The target was an RNA pyrophosphohydrolase from the Parcubacteria group, possibly a single domain of the protein, and the binder was a 126-residue nanobody.

Target sequence: MSIKPLPQVPNCFYRVSIKGLILNERRNKFLISKDEAGFWDLPGGGLEWGETPQDDLAREVEEEMNLTITKTASRPCYFLTGKQTVNPNIHIVNIIFECQVDNFDFTPSPECLEIKFVDSKDIIELEVSDGVIKLMQIFDPQNHTVQI

Starting nanobody: QVQLVESGGGLVQAGGSLRLSCAASGNKNSIALAGWYRQTPGSQRELVATILKNANNPAGNTNYVDSVKGRFTISGDNAKNTVYLQMSSLKPEDTAVYYCNLVTDGLYSSYADRYWGQGTQVTVSS

Folding the sequences together gives this model.
Amino acid sequence: MSIKPLPQVPNCFYRVSIKGLILNERRNKFLISKDEAGFWDLPGGGLEWGETPQDDLAREVEEEMNLTITKTASRPCYFLTGKQTVNPNIHIVNIIFECQVDNFDFTPSPECLEIKFVDSKDIIELEVSDGVIKLMQIFDPQNHTVQI
Amino acid sequence: QVQLVESGGGLVQAGGSLRLSCAASGNKNSIALAGWYRQTPGSQRELVATILKNANNPAGNTNYVDSVKGRFTISGDNAKNTVYLQMSSLKPEDTAVYYCNLVTDGLYSSYADRYWGQGTQVTVSS
């Protein structure tokens, strides 16, 4: 069976990105990472064809941080929209899954030079993605009291 | 282009009160996160208070540096595109130039936009 070309992208097209909500021990802060350009974002990246969201997130966290995800929730906890940095005509949806890693002894990479657990007071002095700001406006630790 | 204008500073006796305002002109996005900083000559700016708009807390998630806790209150008015700092029980140590900082959703990028005001002087005499 031959591969058919993709249809033309309509005006309201959204690309899917899978992001991880990694909570600290008290479950009241979430992890963000700083890239080589100095900007902070959620760990994760674009969903690739043929992978589940959980597999994609595991691959992205391994590639960015050299960390191993030990659990990923079966259902997403947040849905946020945004725009791609390099082409703001491309809109994205961030589908966020709570996940856990085996440790935080990460290996630096261009996508992750530094990690930090943040709440609202922590992010005012950071150069953060639109996604981090939007997540912080709806994040409520009381919604995350049950372990995944 | 978003511009921030602080007002409400001035000279006040110790124990008095002032209300600072930070009005954002040209902003079409709601204010997501705001803060007040202060700076004395020869020192770095000090974060004084923050407020984050949060869907589960209509008054906003606030935080304060210990030295102003219980005396200062940060608040926002999205209808007026304005953030306030109510300062009470003022002390000479509160004398500084006060700056507001505003963080909004990115208008043309995936990064949050950040704006600074020009500052307003608060002087507390003993």
């Amino acid at each position: 069976m031959s591969i058919k070309p993709l249809p033309q992208v309509p005006n309201c097209f959204y690309r899917v990105s899978i992001k991880g909500l990694i909570l600290n021990e008290r479950r009241n802060k979430f992890l963000i990472s700083k890239d080589e350009a100095g900007f902070w974002d959620l760990p994760g990246g674009g969903l690739e064809w043929g992978e589940t969201p959980q597999d994609d997130l595991a691959r992205e966290v391994e590639e960015e941080m050299n960390l191993t995800i030990t659990k990923t929730a079966s259902r997403p906890c947040y849905f946020l929209t945004g725009k791609q940095t390099v082409n703001p005509n491309i809109h994205i949806v961030n589908i966020i899954f709570e996940c856990q890693v085996d440790n935080f002894d990460f290996t630096p990479s261009p996508e992750c030079l530094e990690i930090k657990f943040v709440d609202s007071k922590d992010i005012i002095e950071l150069e953060v993605s639109d996604g981090v700001i939007k997540l912080m406006q709806i994040f409520d630790p009381q919604n995350h009291t049950v372990q995944i | 282009q978003v511009q921030l204008v602080e007002s409400g500073g001035g000279l006040v006796q110790a124990g008095g009160s002032l209300r600072l305002s930070c009005a954002a002109s040209g902003n079409k996005n709601s204010i997501a996160l705001a803060g007040w900083y202060r700076q004395t000559p020869g020192s770095q700016r000090e974060l004084v208070a923050t407020i984050l708009k949060n869907a589960n807390n209509p008054a906003g998630n606030t935080n304060y540096v210990d030295s102003v806790k219980g005396r200062f209150t940060i608040s926002g008015d999205n209808a007026k595109n304005t953030v306030y700092l109510q300062m009470s029980s003022l002390k000479p140590e509160d004398t500084a130039v006060y700056y507001c900082n505003l963080v909004t959703d990115g208008l043309y990028s995936s990064y949050a936009d950040r704006y600074w005001g020009q500052g307003t002087q608060v002087t507390v005499s003993s």

The target's site comprised helical residues between Ser120 and Ile138, the intervening Leu126–Ser129 loop, and nearby strand and loop residues including Phe39, Lys83, Thr85 and Asp140. Numbering is sequential along each chain and follows no antibody scheme. All structures and changes in binding described here were computed, and none was measured. Each round was built on and compared with the parent, the best design up to that point.

## Round 1: R114N

Arg114 in the binder's CDR3 formed a salt bridge with target Glu127 and hydrogen-bonded to the backbone of Ile124 and Leu126. R114N was predicted to weaken binding greatly, and no reliable complex was obtained. Short, neutral asparagine probably could not supply arginine's reach or charge.

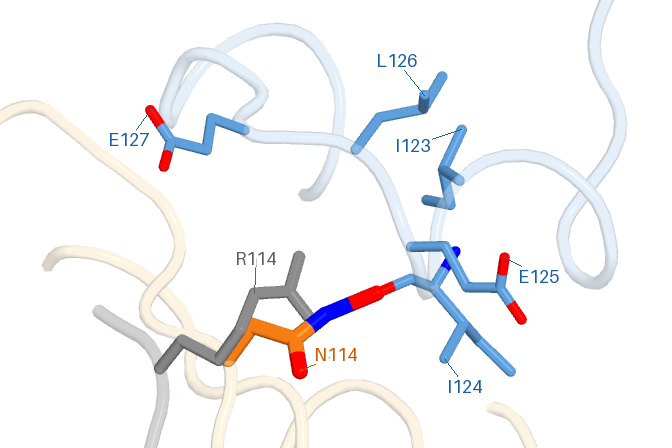
R114N near target Ile124, Leu126 and Glu127, with the old side chain gray, the new one orange and target residues blue. Throughout, dashed lines are the polar contacts of just the one model drawn; the discussion ignores those that don't recur across predictions.

## Round 2: L33F

CDR1 Leu33 rested against target Ile123 and Ile124. With L33F, predicted binding weakened sharply. The binder could not be placed with confidence, so crowding by the rigid ring was only a plausible explanation.

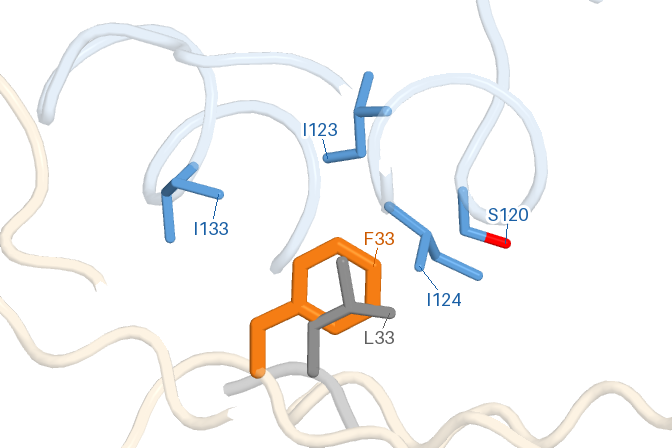
L33F with target Ser120, Ile123, Ile124 and Ile133.

## Round 3: Y111T

CDR3 Tyr111 lay against target Phe39, Thr85 and Ser129. Y111T was predicted to weaken binding. Threonine touched Phe39 and Val128, while the binder lost Arg114's salt bridge and Ala55's backbone bond to target Gln137. A short, branched side chain may have filled the space poorly and shifted the binder.

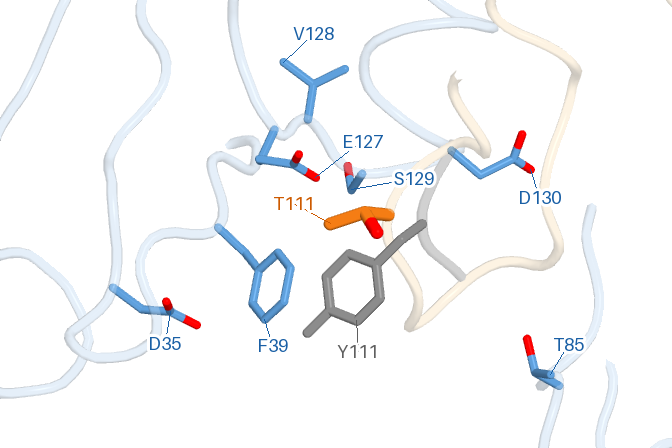
Y111T with target Phe39, Thr85, Val128 and Ser129.

## Round 4: S110R

CDR3 Ser110 contacted target Lys83 and Thr85 and made a backbone-to-backbone hydrogen bond with Asp130. S110R left predicted binding about the same, and the parent was retained. Arginine kept the Thr85 contact and the backbone bond, which may have mattered more than the side chain. Arg114's salt bridge disappeared without evident cost.

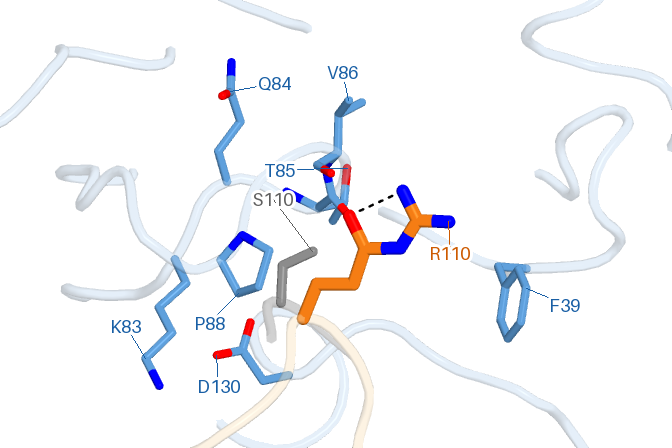
S110R with target Lys83, Thr85 and Asp130.

## Round 5: A55G/G106Q

The backbones of CDR2 Ala55 and CDR3 Gly106 hydrogen-bonded to target Gln137 and Asp130, respectively. Together, A55G/G106Q were predicted to weaken binding severely, and the modelled complex was unreliable. Adding a glycine can loosen a loop and removing one can strain it, but the effects could not be separated.

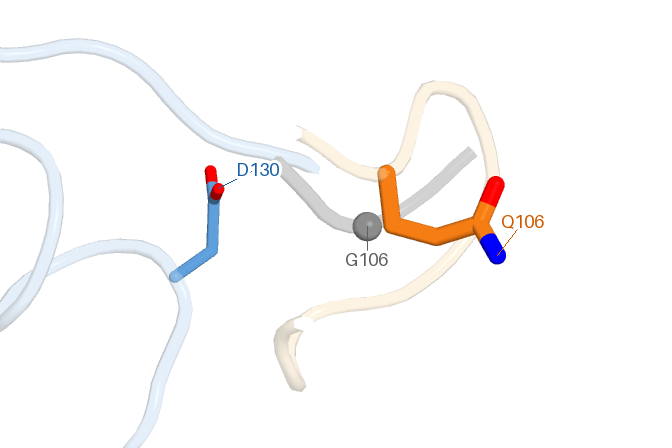
G106Q beside target Asp130.

## Round 6: Y111R

Y111R replaced the binder tyrosine lying against target Phe39, Thr85 and Ser129. Predicted binding was essentially unchanged, and tyrosine stayed. Arginine contacted only Phe39, while binder Ala112 gained contact with target Val128. Set beside the threonine result, this suggested that length mattered more here than aromaticity.

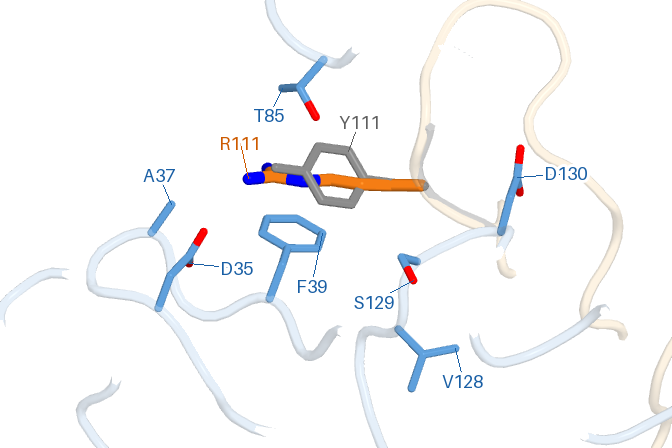
Y111R with target Asp35, Phe39, Thr85 and Ser129.

## Round 7: V103L

CDR3 Val103 touched target Ile133. V103L was predicted to strengthen binding and became the parent. Leucine kept that contact, binder Ala32 and Leu33 also reached Ile133, and Ala32 met Gln137. The slightly larger aliphatic group probably improved packing around this hydrophobic part of the helix.

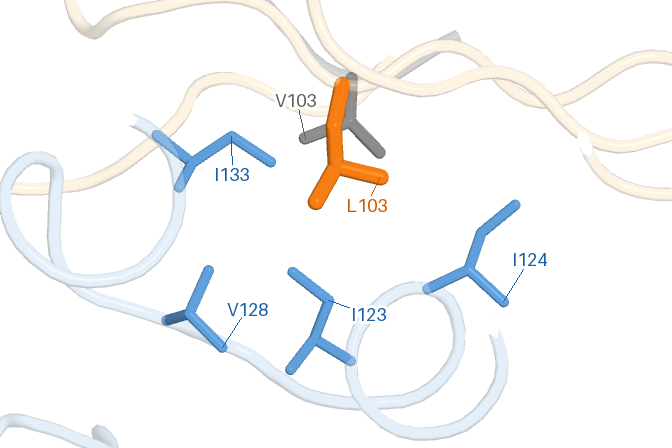
V103L with target Ile123, Ile124, Val128 and Ile133.

## Round 8: L52F

CDR2 Leu52 sat against target Ser120 and Met136. A large predicted weakening of binding followed L52F. Phenylalanine kept both neighbors, but binder Asn54 lost its hydrogen bonds to the Met136 and Gln137 backbone, and Leu47 left Ile124. The ring may have displaced CDR2, at a cost that new contacts elsewhere did not offset.

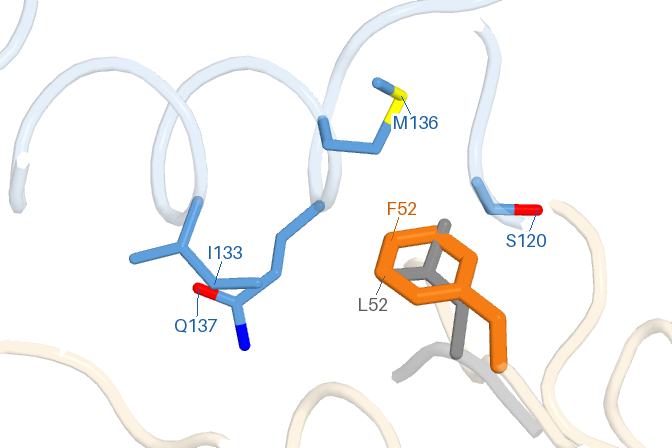
L52F with target Ser120, Met136 and Gln137.

## Round 9: K53L/N56I

In CDR2, Lys53 grazed target Gln137, while Asn56 contacted Asp140 and hydrogen-bonded to the Ile138 backbone. K53L/N56I was predicted to strengthen binding, and both replacements were carried forward. Both new residues bonded to Gln137 through their backbones, Ile56 lay against Ile138, and binder Asn57 hydrogen-bonded to Asp140. Binder Ala32, Leu33 and Leu47 gave up some contacts. The loop apparently fitted the helix end better, though neither replacement could be credited alone.

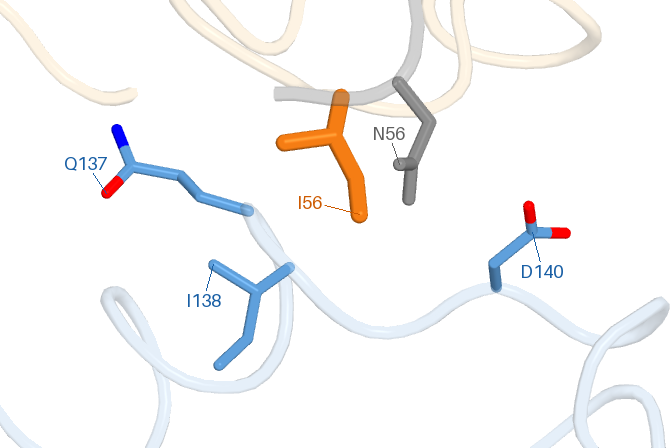
N56I with target Gln137, Ile138 and Asp140.

## Round 10: S110Q

Binder Ser110 now hydrogen-bonded to target Thr85, besides touching Lys83 and pairing with the Asp130 backbone. S110Q made no appreciable difference to predicted binding and was not kept. Glutamine's backbone bonded to Thr85 and Asp130, again suggesting that the main chain did the work.

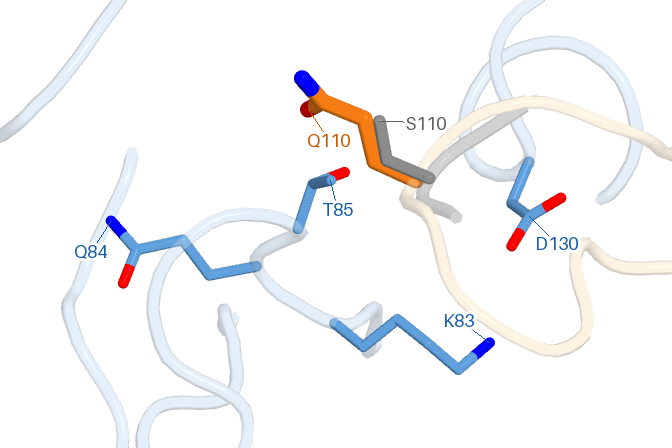
S110Q with target Lys83, Thr85 and Asp130.

## Round 11: N101V

Asn101, at the base of CDR3, made only marginal contact with target Ile124. Binding was predicted to stay level with N101V, so the parent stood. Valine settled against Ile124 and binder Arg45 formed a salt bridge with Glu125, but Ser110 and Ala112 lost hydrogen bonds to target Thr85 and Asp130, respectively. Gains and losses may have cancelled.

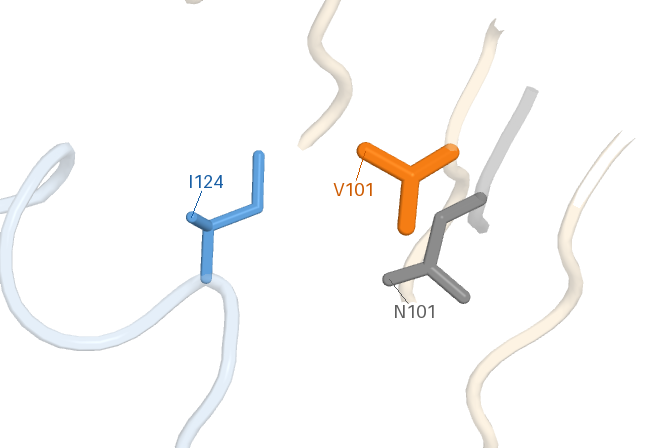
N101V beside target Ile124.

## Round 12: S109W

CDR3 Ser109 brushed target Lys83, Pro88 and Asp130. Modelling indicated that S109W would weaken binding. Tryptophan only skimmed Lys83, Gln84 and Thr85, while binder Tyr111 lost contact with Thr85 and Val128, and Ala112 lost its bond to Asp130. The bulky indole seemingly disturbed the loop without finding a pocket.

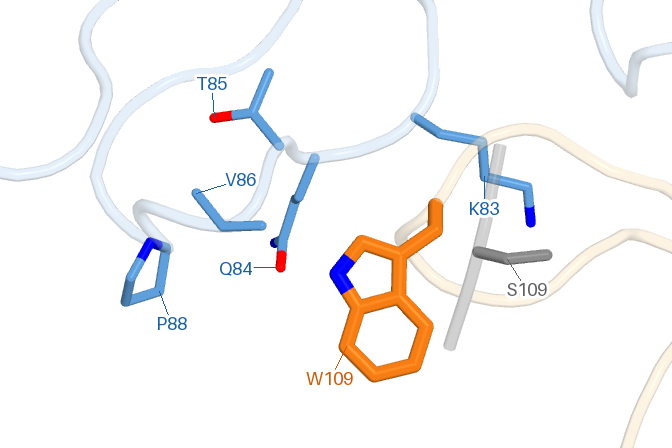
S109W with target Lys83, Gln84, Thr85 and Pro88.

## Round 13: S110P

S110P replaced the binder serine that contacted target Lys83 and hydrogen-bonded to Thr85 and the Asp130 backbone. Predicted binding neither strengthened nor weakened, and serine remained. Proline nestled against Lys83, Thr85 and Pro88 and preserved the Asp130 bond. Because proline lacks an amide hydrogen, that bond presumably used its carbonyl.

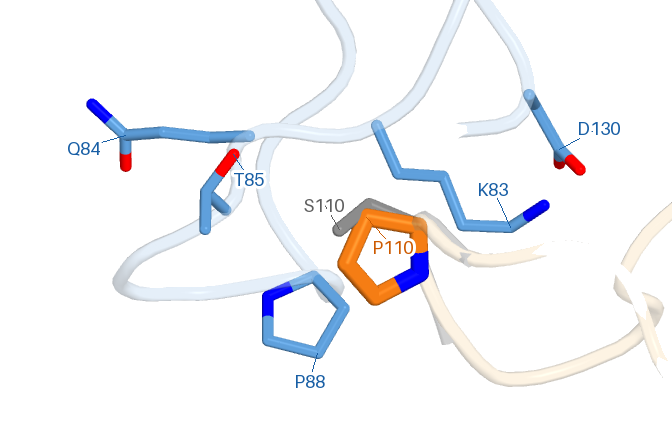
S110P with target Lys83, Thr85, Pro88 and Asp130.

## Round 14: D105F

CDR3 Asp105 sat close to the like charge of target Asp130. D105F was predicted to strengthen binding and joined the parent. Phenylalanine lay across Asp130, Ile133 and Lys134. It probably both relieved repulsion and covered nonpolar surface on the helix, including the lysine's aliphatic stem.

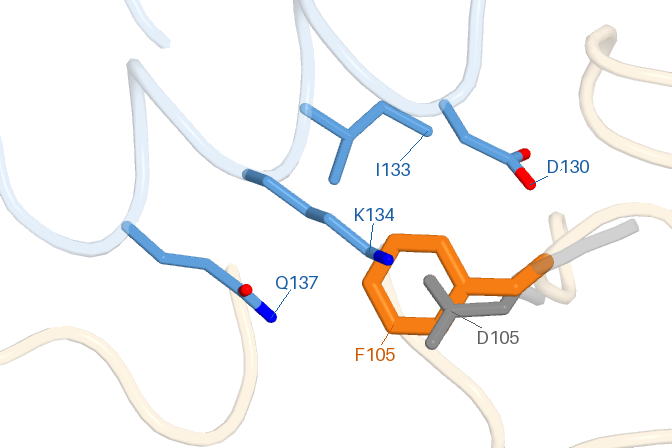
D105F with target Asp130, Ile133 and Lys134.

## Round 15: A112Y/R114T

The backbone of CDR3 Ala112 hydrogen-bonded to target Val128 and Asp130, while Arg114 engaged Glu127 and the backbone of Ile124 and Leu126. The prediction for A112Y/R114T was much weaker binding. Tyr112 touched Ile133 but lost the backbone bonds, Thr114 made no persistent contact, and binder Gly106 and Ser109 also lost hydrogen bonds. Removing arginine could have sufficed, given round 1, so tyrosine's share remained unknown.

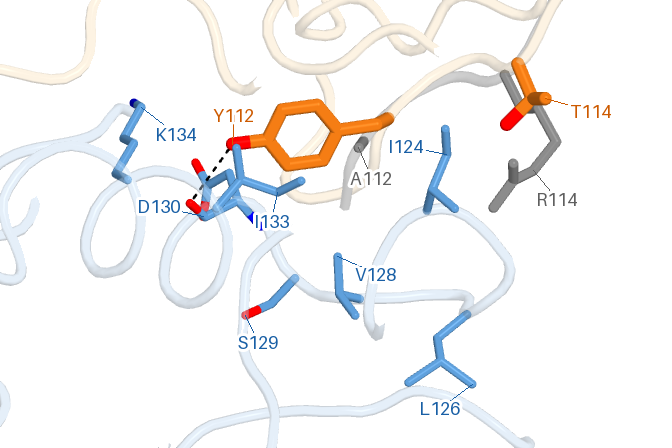
A112Y/R114T with target Ile124, Leu126, Val128, Asp130 and Ile133.

## Round 16: G106N

CDR3 Gly106 hydrogen-bonded through its backbone to target Lys83 and Asp130. G106N weakened predicted binding. Asparagine retained only the Lys83 bond, and binder Ala112 lost its backbone pairing with Val128. The loop may have needed glycine's small size or flexibility, which would also fit round 5.

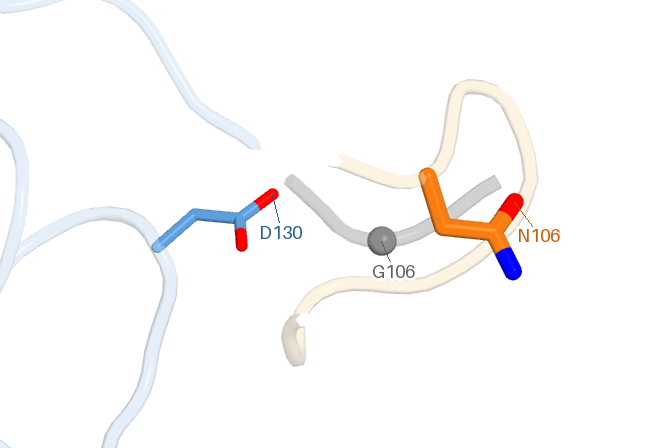
G106N beside target Asp130.

## The best design and the target's preferences

The best design, from round 14, carried K53L/N56I/V103L/D105F. It had a confidently modelled interface and was predicted to bind far more strongly than the starting nanobody.

Final sequence: QVQLVESGGGLVQAGGSLRLSCAASGNKNSIALAGWYRQTPGSQRELVATILLNAINPAGNTNYVDSVKGRFTISGDNAKNTVYLQMSSLKPEDTAVYYCNLLTFGLYSSYADRYWGQGTQVTVSS

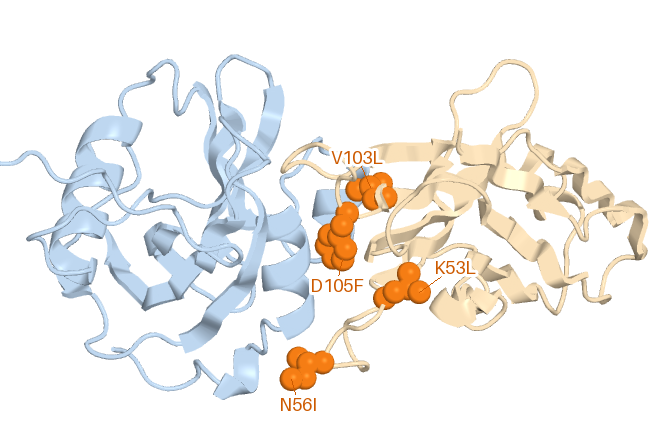
The final complex, with the target pale blue, the binder pale orange and side chains that differ from the start as orange spheres.

The predictions favored well-fitted nonpolar side chains along the target's helical surface. Leucine was preferred to phenylalanine at binder position 33, against Ile123 and Ile124, and at 52, against Ser120 and Met136. Near Ile133, leucine at 103 and phenylalanine at 105 were favored, the latter also removing an acid beside Asp130. Leu53 and Ile56, tested only as a pair, suited the helix end at Gln137 and Ile138.

Along the target's Leu126–Asp130 stretch, the predictions favored preserving CDR3's hydrogen bonds. That meant arginine at binder position 114, probably for its backbone partners as well as Glu127, glycine at 106, and undisturbed backbone pairing at 110 and 112. Position 111 suited a long side chain against Phe39, whereas 110 accepted every replacement tried and 101 tolerated valine. The changes to avoid were shortening 111 or 114, adding a side chain at 106, and placing bulky rings at 33, 52 or 109.